The target, from immediate-early protein 2: MTVFRVRRVVPLTAEETWRRATDWRGHAARMPLTALTAMAEGPVREGTLFTVRSALGPFGVDDPMEVVRWEPPRGGSTGRCRLEKRGRTVVGWAEIEVRSAPGPGAGPGAEVVWTEELRFLPLPRLLDGVTARVGRWIFGRALDGLLRENGPLRQNGPLRRDGLRRRGGRDG

The starting design, a 78-residue minibinder: QDLRLELGRGVSIENGIPNHLRVSVPAELAEELRRYLERNAVRPASEAPHRDEYRVYLQGNEEELERYIRVIEEFAAQ

This is the structural model for those sequences.
């Protein structure tokens, strides 16, 4: 089996952690040679389909997925999401749980647990362990990137861009 | 825009993302659908149960999807 698990505790609310952890486009953008290539319109819900594509030499590998459980966190409840892979080449599933946790200095905190089983069918089963280790490493780095955006990007971003544009006289 | 077709026998077709179709049938029709698709050279990318339904996920270009829709419509009309 090629199951891997990534667990993180972060100084964010469960709601904000959920938003970041379920940003499928952001995940794909942080993975090697991968992009979100299609996503159903509208809010994510049970039944939402999306596809990522990873380059593999002169060919690409499509990894279409379906959201089969979508329970965002609310008022202390655990957020839960399950994805099922629906393509021919990559099979498996992913489960995401996000719950509130004690934060530093009485601030907000959350725990996200991402568990995934995936198998790349063209690859021999002998390599299942390597596949899981590589997947865990790549996905963990992508998730860390999404969760860290809270600090550095907020400090460096144009905090008053919309207000400055309206007051800057470009619109009068 | 999502495309959704409600057909006979409780069959439905959805096009939620480009180049894909999700076909849903009542669970009791799952084996019959599978055999019908095989006879018509339609090979699903994935299949899964969902509550009281059975779902088949088809993938293809526009021409292939048009053919798949016709095959499913014929199945639903029986």
């Amino acid at each position: 089996m090629t199951v891997f698990r990534v667990r993180r505790v972060v100084p964010l609310t469960a709601e904000e952690t959920w938003r970041r952890a379920t940003d499928w486009r952001g995940h794909a953008a942080r993975m090697p040679l991968t992009a979100l290539t299609a996503m159903a319109e509208g809010p994510v819900r049970e039944g939402t389909l999306f596809t990522v594509r990873s380059a593999l030499g002169p060919f690409g590998v499509d990894d279409p997925m379906e959201v089969v459980r979508w329970e965002p966190p609310r008022g202390g409840s655990t957020g839960r999401c399950r994805l099922e892979k629906r393509g021919r080449t990559v099979v498996g599933w992913a489960e995401i749980e996000v719950r509130s946790a004690p934060g530093p200095g009485a601030g907000p905190g959350a725990e996200v647990v991402w568990t995934e089983e995936l198998r790349f069918l063209p690859l021999p089963r002998l390599l299942d362990g390597v596949t899981a280790r590589v997947g865990r490493w790549i996905f963990g780095r992508a998730l860390d990137g999404l969760l860290r955006e809270n600090g550095p990007l907020r400090q460096n971003g144009p905090l008053r861009r919309d207000g400055l544009r309206r007051r800057g006289g470009r619109d009068g | 825009q999502d495309l959704r077709l409600e057909l006979g026998r409780g069959v439905s077709i959805e096009n939620g993302i480009p180049n894909h179709l999700r076909v849903s049938v009542p669970a009791e029709l799952a084996e019959e659908l599978r055999r019908y698709l095989e006879r018509n050279a339609v090979r699903p990318a994935s299949e899964a149960p969902h509550r009281d339904e059975y779902r088949v996920y088809l993938q293809g270009n526009e021409e292939e999807l048009e053919r798949y829709i016709r095959v499913i419509e014929e199945f639903a009309a029986q």

The site spans several strands and loops of the target. At one side, the binder's Ile17 rests on a hydrophobic patch made of target Ala38, Met39, Ala40, Leu49 and Phe50. Target Glu66 forms salt bridges with the binder's Arg22 and Arg55 and a hydrogen bond with its Tyr57, while target Glu46 pairs with the binder's Arg51. The target loop of Arg86, Gly87 and Arg88 lies against the binder's Arg43, Ala45 and Ser46.

Nothing here is measured; every structure and effect is a computed prediction. Each step makes one or more mutations in the parent sequence, meaning the best binder so far.

## Step 1: P44E+Y57R

Versus the parent sequence, P44E+Y57R is predicted to be a much weaker binder. Tyr57, on a binder strand, hydrogen-bonds to target Glu66 and lies against target Arg86, whereas the loop residue Pro44 only grazes target Arg88. The variant cannot be placed reliably on the target. Trading the ring for a positive charge beside target Arg86 is a plausible cause, though the two mutations are not separated. Neither is kept.

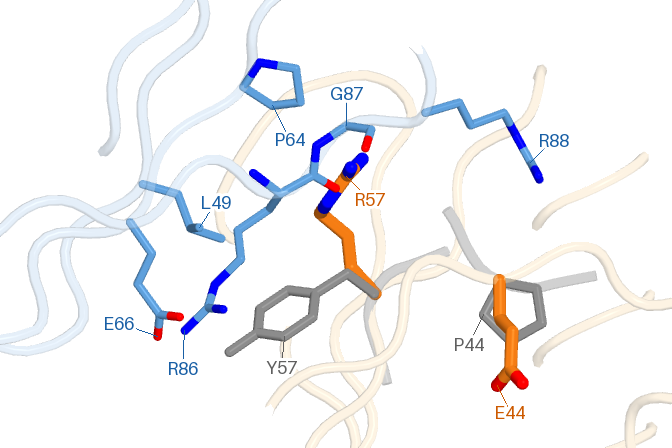
P44E+Y57R laid onto the earlier pose near target Glu66, Arg86 and Arg88, with old side chains gray, new ones orange and target residues blue. Each close-up shows one of several predicted models, with close polar atoms joined by dashes; the text counts only contacts that most of the models share.

## Step 2: R43M

R43M makes the design bind better in the model. This binder loop position hydrogen-bonds to target Arg88 through its backbone, so the bond survives the swap. Elsewhere, Pro18 meets target Ala38 and His20 reaches target Pro64 and the backbone of target Arg86, while Ile17 leaves target Ala40. Removing a positive charge near an arginine-rich loop may ease repulsion, although the benefit could depend on the surrounding sequence. R43M joins the parent sequence.

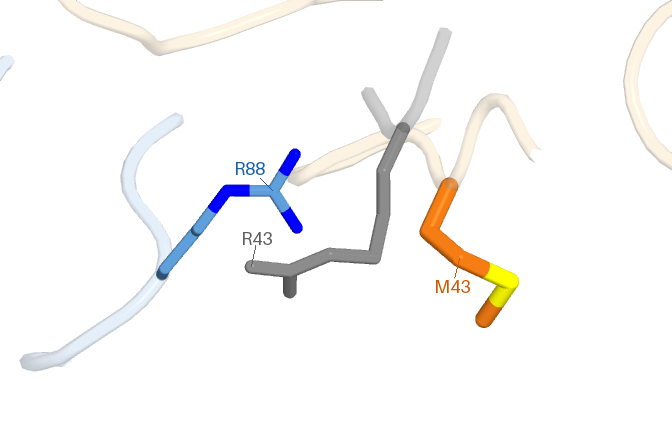
R43M beside target Arg88.

## Step 3: R22N

When binding is computed for R22N, the mutation hurts it badly. From its binder strand, Arg22 forms a salt bridge with target Glu66, hydrogen-bonds to the backbone of target Gly47 and leans on target Leu49. With asparagine, no dependable binding arrangement emerges, probably because a short, neutral side chain supplies neither the reach nor the charge. Arg22 stays.

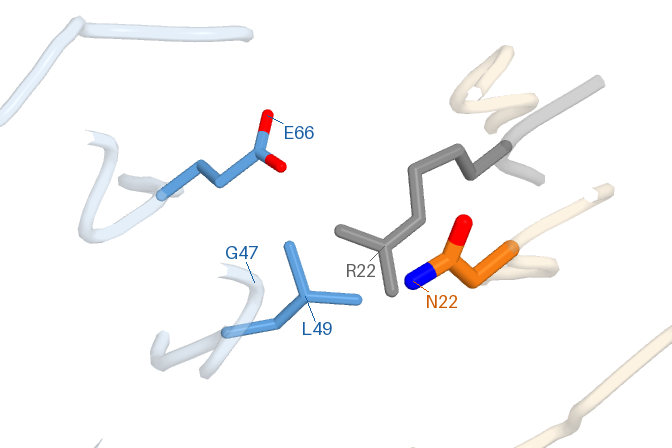
R22N with target Gly47, Leu49 and Glu66.

## Step 4: P18S+Q59N

In the prediction, P18S+Q59N looks like a far worse binder than the parent sequence. In the binder loop, serine keeps little of Pro18's contact with target Ala38. The strand residue Gln59 makes hydrogen bonds with target Arg88, which the shorter asparagine hardly reaches. His20 and Ser46 also lose their bonds to target Arg86. This suggests a general loosening that cannot be assigned to either mutation, and both are dropped.

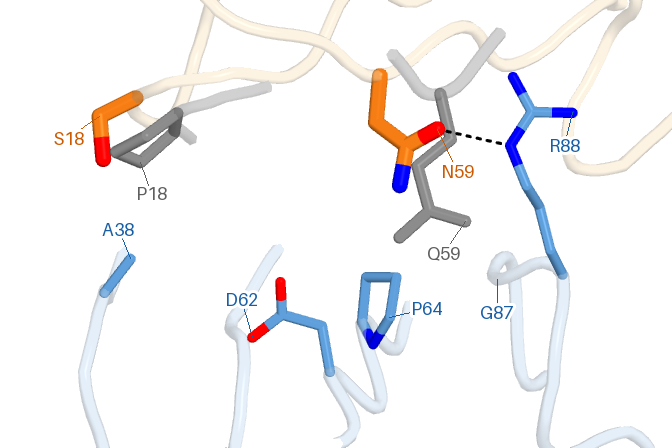
P18S+Q59N with target Ala38, Pro64 and Arg88.

## Step 5: G16P+H20L

Should G16P+H20L be made, recognition of the target is expected to improve. Gly16 only brushes target Ala40, but proline in this binder loop sits against target Leu49. On the nearby binder strand, Leu20 gives up histidine's hydrogen bond to the backbone of target Arg86, keeps target Pro64 and adds target Leu49. Fuller cover of the hydrophobic patch is a likely explanation, and proline may also steady the loop. The pair is carried forward with shared credit.

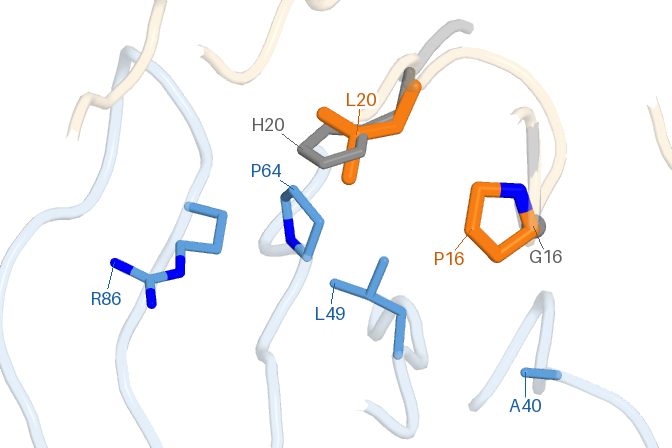
G16P+H20L with target Ala40, Leu49, Pro64 and Arg86.

## Step 6: P16S+L20M

With P16S+L20M, predicted affinity roughly matches that of the parent sequence. Ser16 only skims target Leu49, and Met20 touches target Pro64 but not Leu49. Meanwhile, Ser46 gains a hydrogen bond to the backbone of target Arg86, which may offset the lost packing. Neither proline nor leucine appears indispensable, but the parent sequence stays as it is.

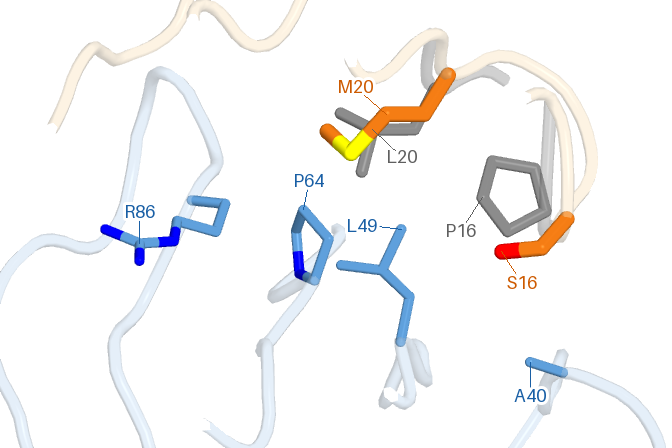
P16S+L20M with target Ala40, Leu49 and Pro64.

## Step 7: R22K+S46R

Against the parent sequence, R22K+S46R is modelled as much the weaker binder. Lys22 preserves the salt bridge to target Glu66 but loses the hydrogen bond to target Gly47, hinting that charge alone is not enough. Arg46, on a binder strand, still contacts target Arg86 but brings like charges together. Either change could be responsible, and neither is retained.

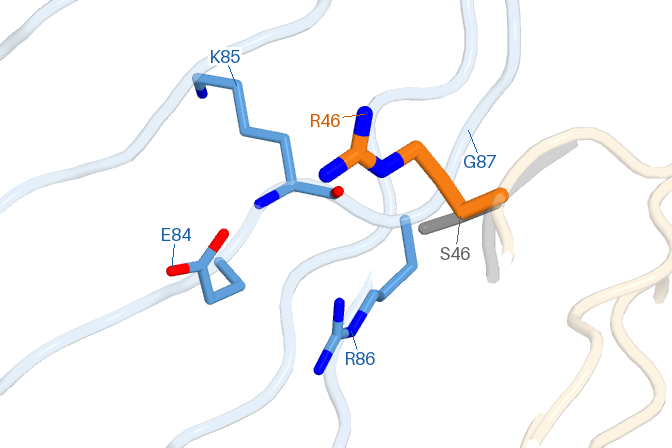
S46R near target Lys85, Arg86 and Gly87.

## Step 8: L20M+Q59M

L20M+Q59M leaves the design binding about as well in the model. Met20 contacts target Leu49, Pro64 and Arg86. Met59 exchanges glutamine's hydrogen bonds with target Arg88 for packing against target Pro64, and Ser46 gains a bond to the backbone of target Arg86. The Gln59 bonds therefore seem replaceable when other contacts compensate. The parent sequence is unchanged.

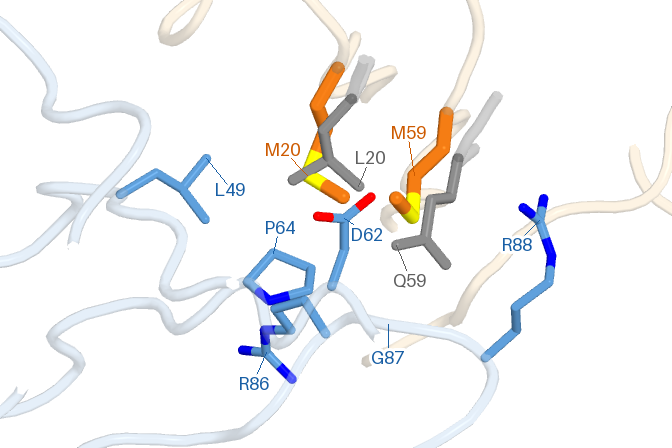
L20M+Q59M with target Leu49, Pro64, Arg86 and Arg88.

## Step 9: E6R+A45S

Binding is computed for E6R+A45S, and the pair helps. On its binder strand, Ser45 keeps alanine's fit against target Gly87 and Arg88 and adds a hydrogen bond to the backbone of target Arg86. Position 6, on the binder's first strand, has no lasting target contact before or after. Serine, which adds a hydroxyl with little bulk, is the likelier contributor, though an indirect effect of E6R cannot be excluded. Both enter the parent sequence.

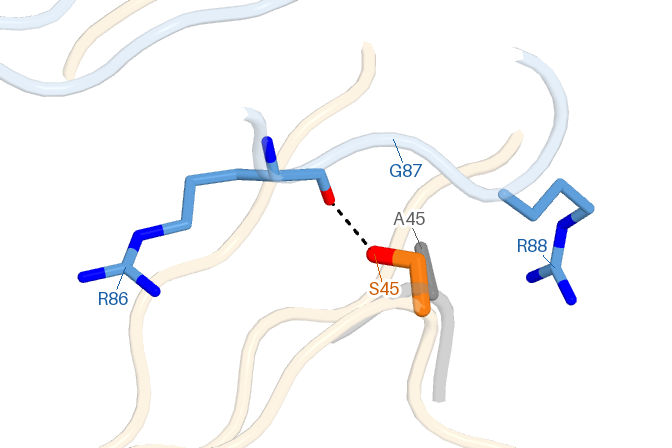
A45S against target Arg86, Gly87 and Arg88.

## Step 10: S45T+Y57E

As modelled, S45T+Y57E looks like a far poorer binder, with no trustworthy placement on the target. Glu57 removes the ring that lies against target Glu66 and Arg86, and would put a negative charge beside that glutamate. Thr45 adds a methyl group where serine fits closely against the target loop. Repulsion and crowding are both plausible, and both mutations are discarded.

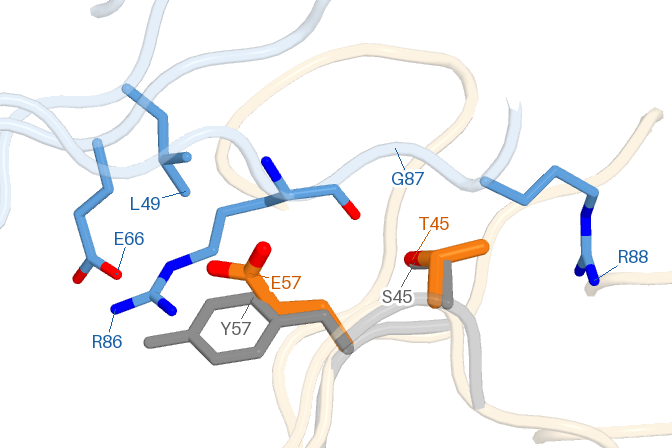
S45T+Y57E laid onto the earlier pose near target Glu66, Arg86, Gly87 and Arg88.

## Step 11: P18I+S46E

If P18I+S46E is made, recognition is predicted to deteriorate sharply. In this background, proline and isoleucine at binder position 18 both make only glancing contact with target Ala38. The binder's new Glu46 lies against target Arg86 but loses serine's hydrogen bond and forms no salt bridge, so opposite charges need not pair. The lost bond or a more flexible loop may matter, but the contacts do not fully explain so large a drop. Neither mutation is kept.

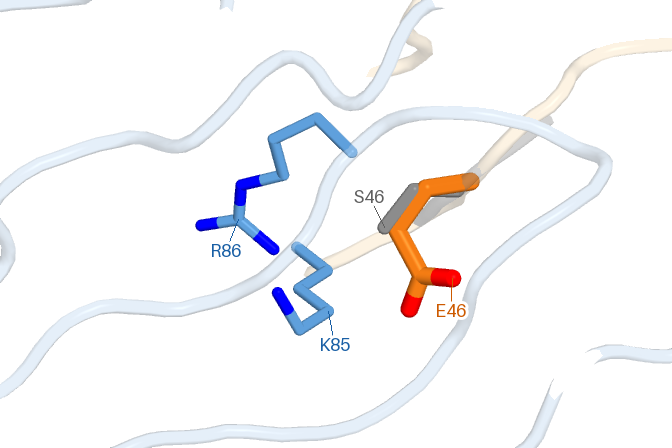
S46E beside target Lys85 and Arg86.

## Step 12: S45Q

With S45Q, computed affinity falls far below that of the parent sequence. Gln45 still hydrogen-bonds to the backbone of target Arg86 but no longer sits against target Gly87. Ser46 loses its bond to target Arg86, and Gln59 its bonds to target Arg88. Since this mutation is made alone, it suggests that a long side chain here displaces neighbouring contacts. Ser45 stays.

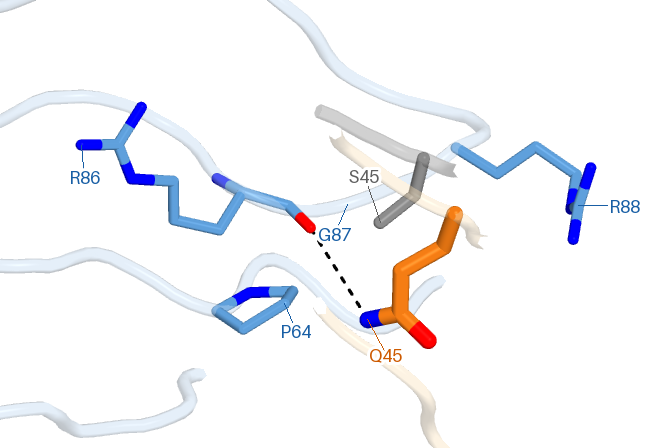
S45Q with target Pro64, Arg86, Gly87 and Arg88.

## Step 13: R22T+S45Q

Compared with the parent sequence, R22T+S45Q is predicted to bind far more weakly. No convincing complex forms in the model. Threonine presumably cannot replace Arg22's links to target Gly47 and Glu66, but S45Q is already damaging alone, so threonine's share is unknown. The pair is dropped.

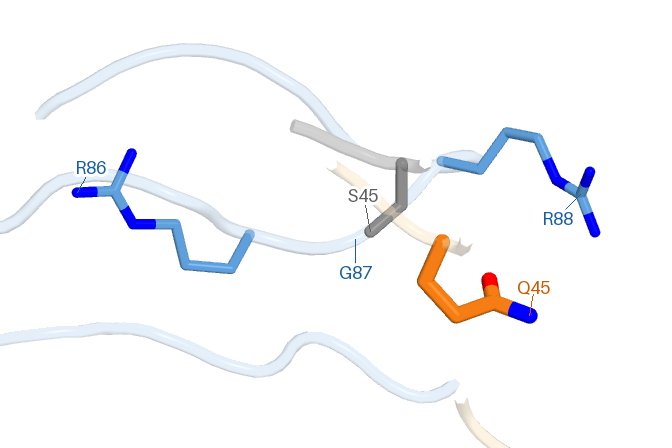
S45Q near target Arg86, Gly87 and Arg88.

## Step 14: I17Y+R22Y

I17Y+R22Y is expected to make the design bind much worse. The loop residue Ile17 fits against target Ala38, Met39, Leu49 and Phe50, where tyrosine may be too bulky, and Tyr22 cannot form a salt bridge with target Glu66. The variant's position on the target is unresolved. Losing Arg22 could be enough on its own, so this says little about position 17. Neither change is adopted.

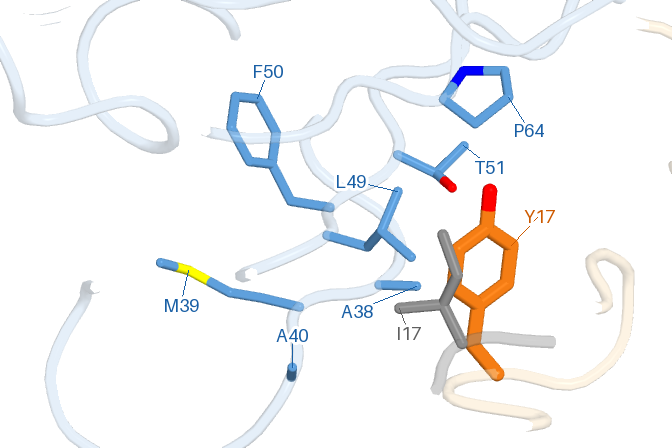
I17Y laid onto the earlier pose near target Ala38, Met39, Leu49 and Phe50.

## Step 15: A27R+M43R

Computed binding is neither clearly helped nor hurt by A27R+M43R. Position 27, in a binder helix, makes no persistent target contact, and Arg43 keeps the backbone hydrogen bond to target Arg88. Reversing step 2 thus carries no evident cost here. The intervening mutations or Arg27 may compensate, but the contacts do not say how. The parent sequence keeps Ala27 and Met43.

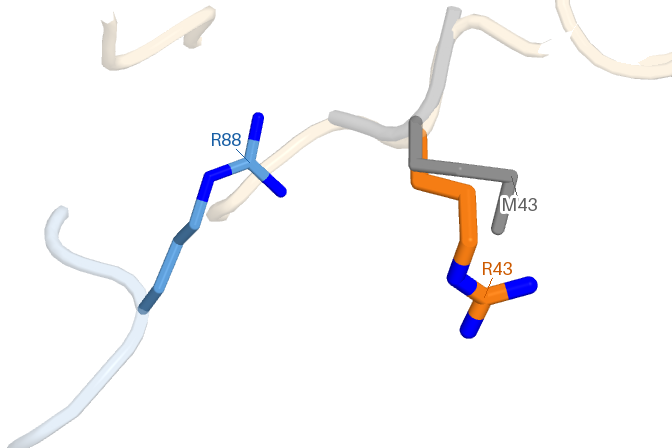
M43R beside target Arg88.

## Step 16: R22V+Y57W

R22V+Y57W looks like a much worse binder in the prediction. Val22 loses the links to target Gly47 and Glu66 and merely grazes target Leu49. Trp57 still lies against target Arg86 but no longer engages target Glu66, and Arg55 loses its salt bridge too. Leaving that glutamate without its binder partners probably explains the decline. Both mutations are set aside.

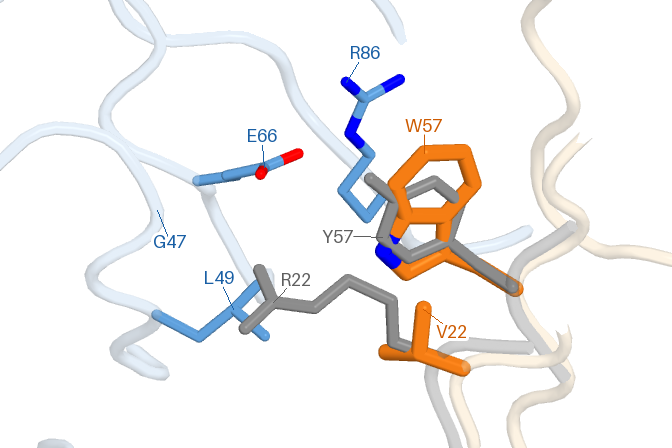
R22V+Y57W with target Gly47, Leu49, Glu66 and Arg86.

## Step 17: L20R+S45N

Should L20R+S45N be made, recognition is predicted to worsen greatly. Arg20 contacts target Pro64 in place of Leu49, bringing a charge to a nonpolar surface. Asn45 keeps target Arg88 but loses target Gly87 and the bond to target Arg86. As with S45Q, the hydrogen bonds from Ser46 and Gln59 disappear, which suggests crowding at position 45, although Arg20 may contribute. Neither is kept.

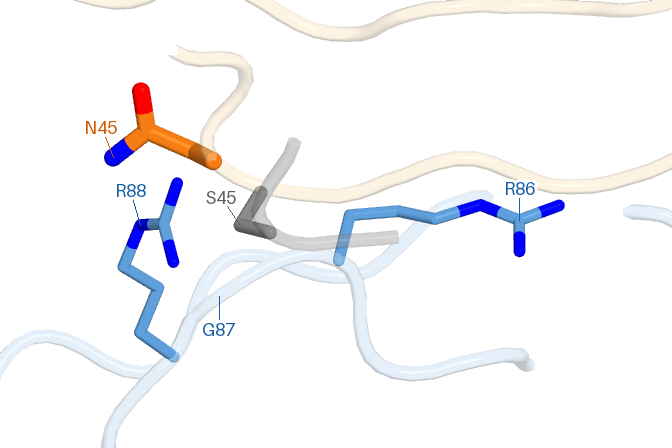
S45N against target Arg86, Gly87 and Arg88.

## The resulting design

The best design overall: QDLRLRLGRGVSIENPIPNLLRVSVPAELAEELRRYLERNAVMPSSEAPHRDEYRVYLQGNEEELERYIRVIEEFAAQ

It carries E6R+G16P+H20L+R43M+A45S and is predicted to bind far better than the starting design, with a well-defined modelled interface.

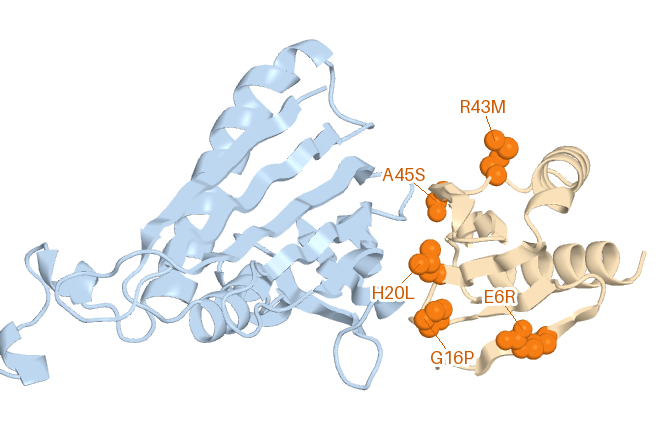
The whole final complex, with the target pale blue, the binder pale orange and side chains that differ from the start as orange spheres.

## What this target wants

The predictions favor a binder that surrounds target Glu66 with Arg22, Arg55 and Tyr57. The case is clearest for Arg22, which offers both charge and a hydrogen bond to the target backbone. Tyr57 is only changed alongside other residues, and Arg55, like Arg51 opposite target Glu46, is supported by its contacts alone.

Over the patch around target Leu49, they favor nonpolar side chains: Ile17, with Pro16 and Leu20, although variants with Ser16 or Met20 fare about as well. Against the target loop from Arg86 to Arg88, they favor small hydrogen-bonding residues, namely serine at binder positions 45 and 46. Positions 43 and 59 appear more accommodating, and both accept methionine.

The changes to avoid most clearly are replacing Arg22 and enlarging Ser45. Paired mutations also argue, less directly, against replacing Tyr57 or Pro18 and against putting charged side chains at binder positions 20 or 46.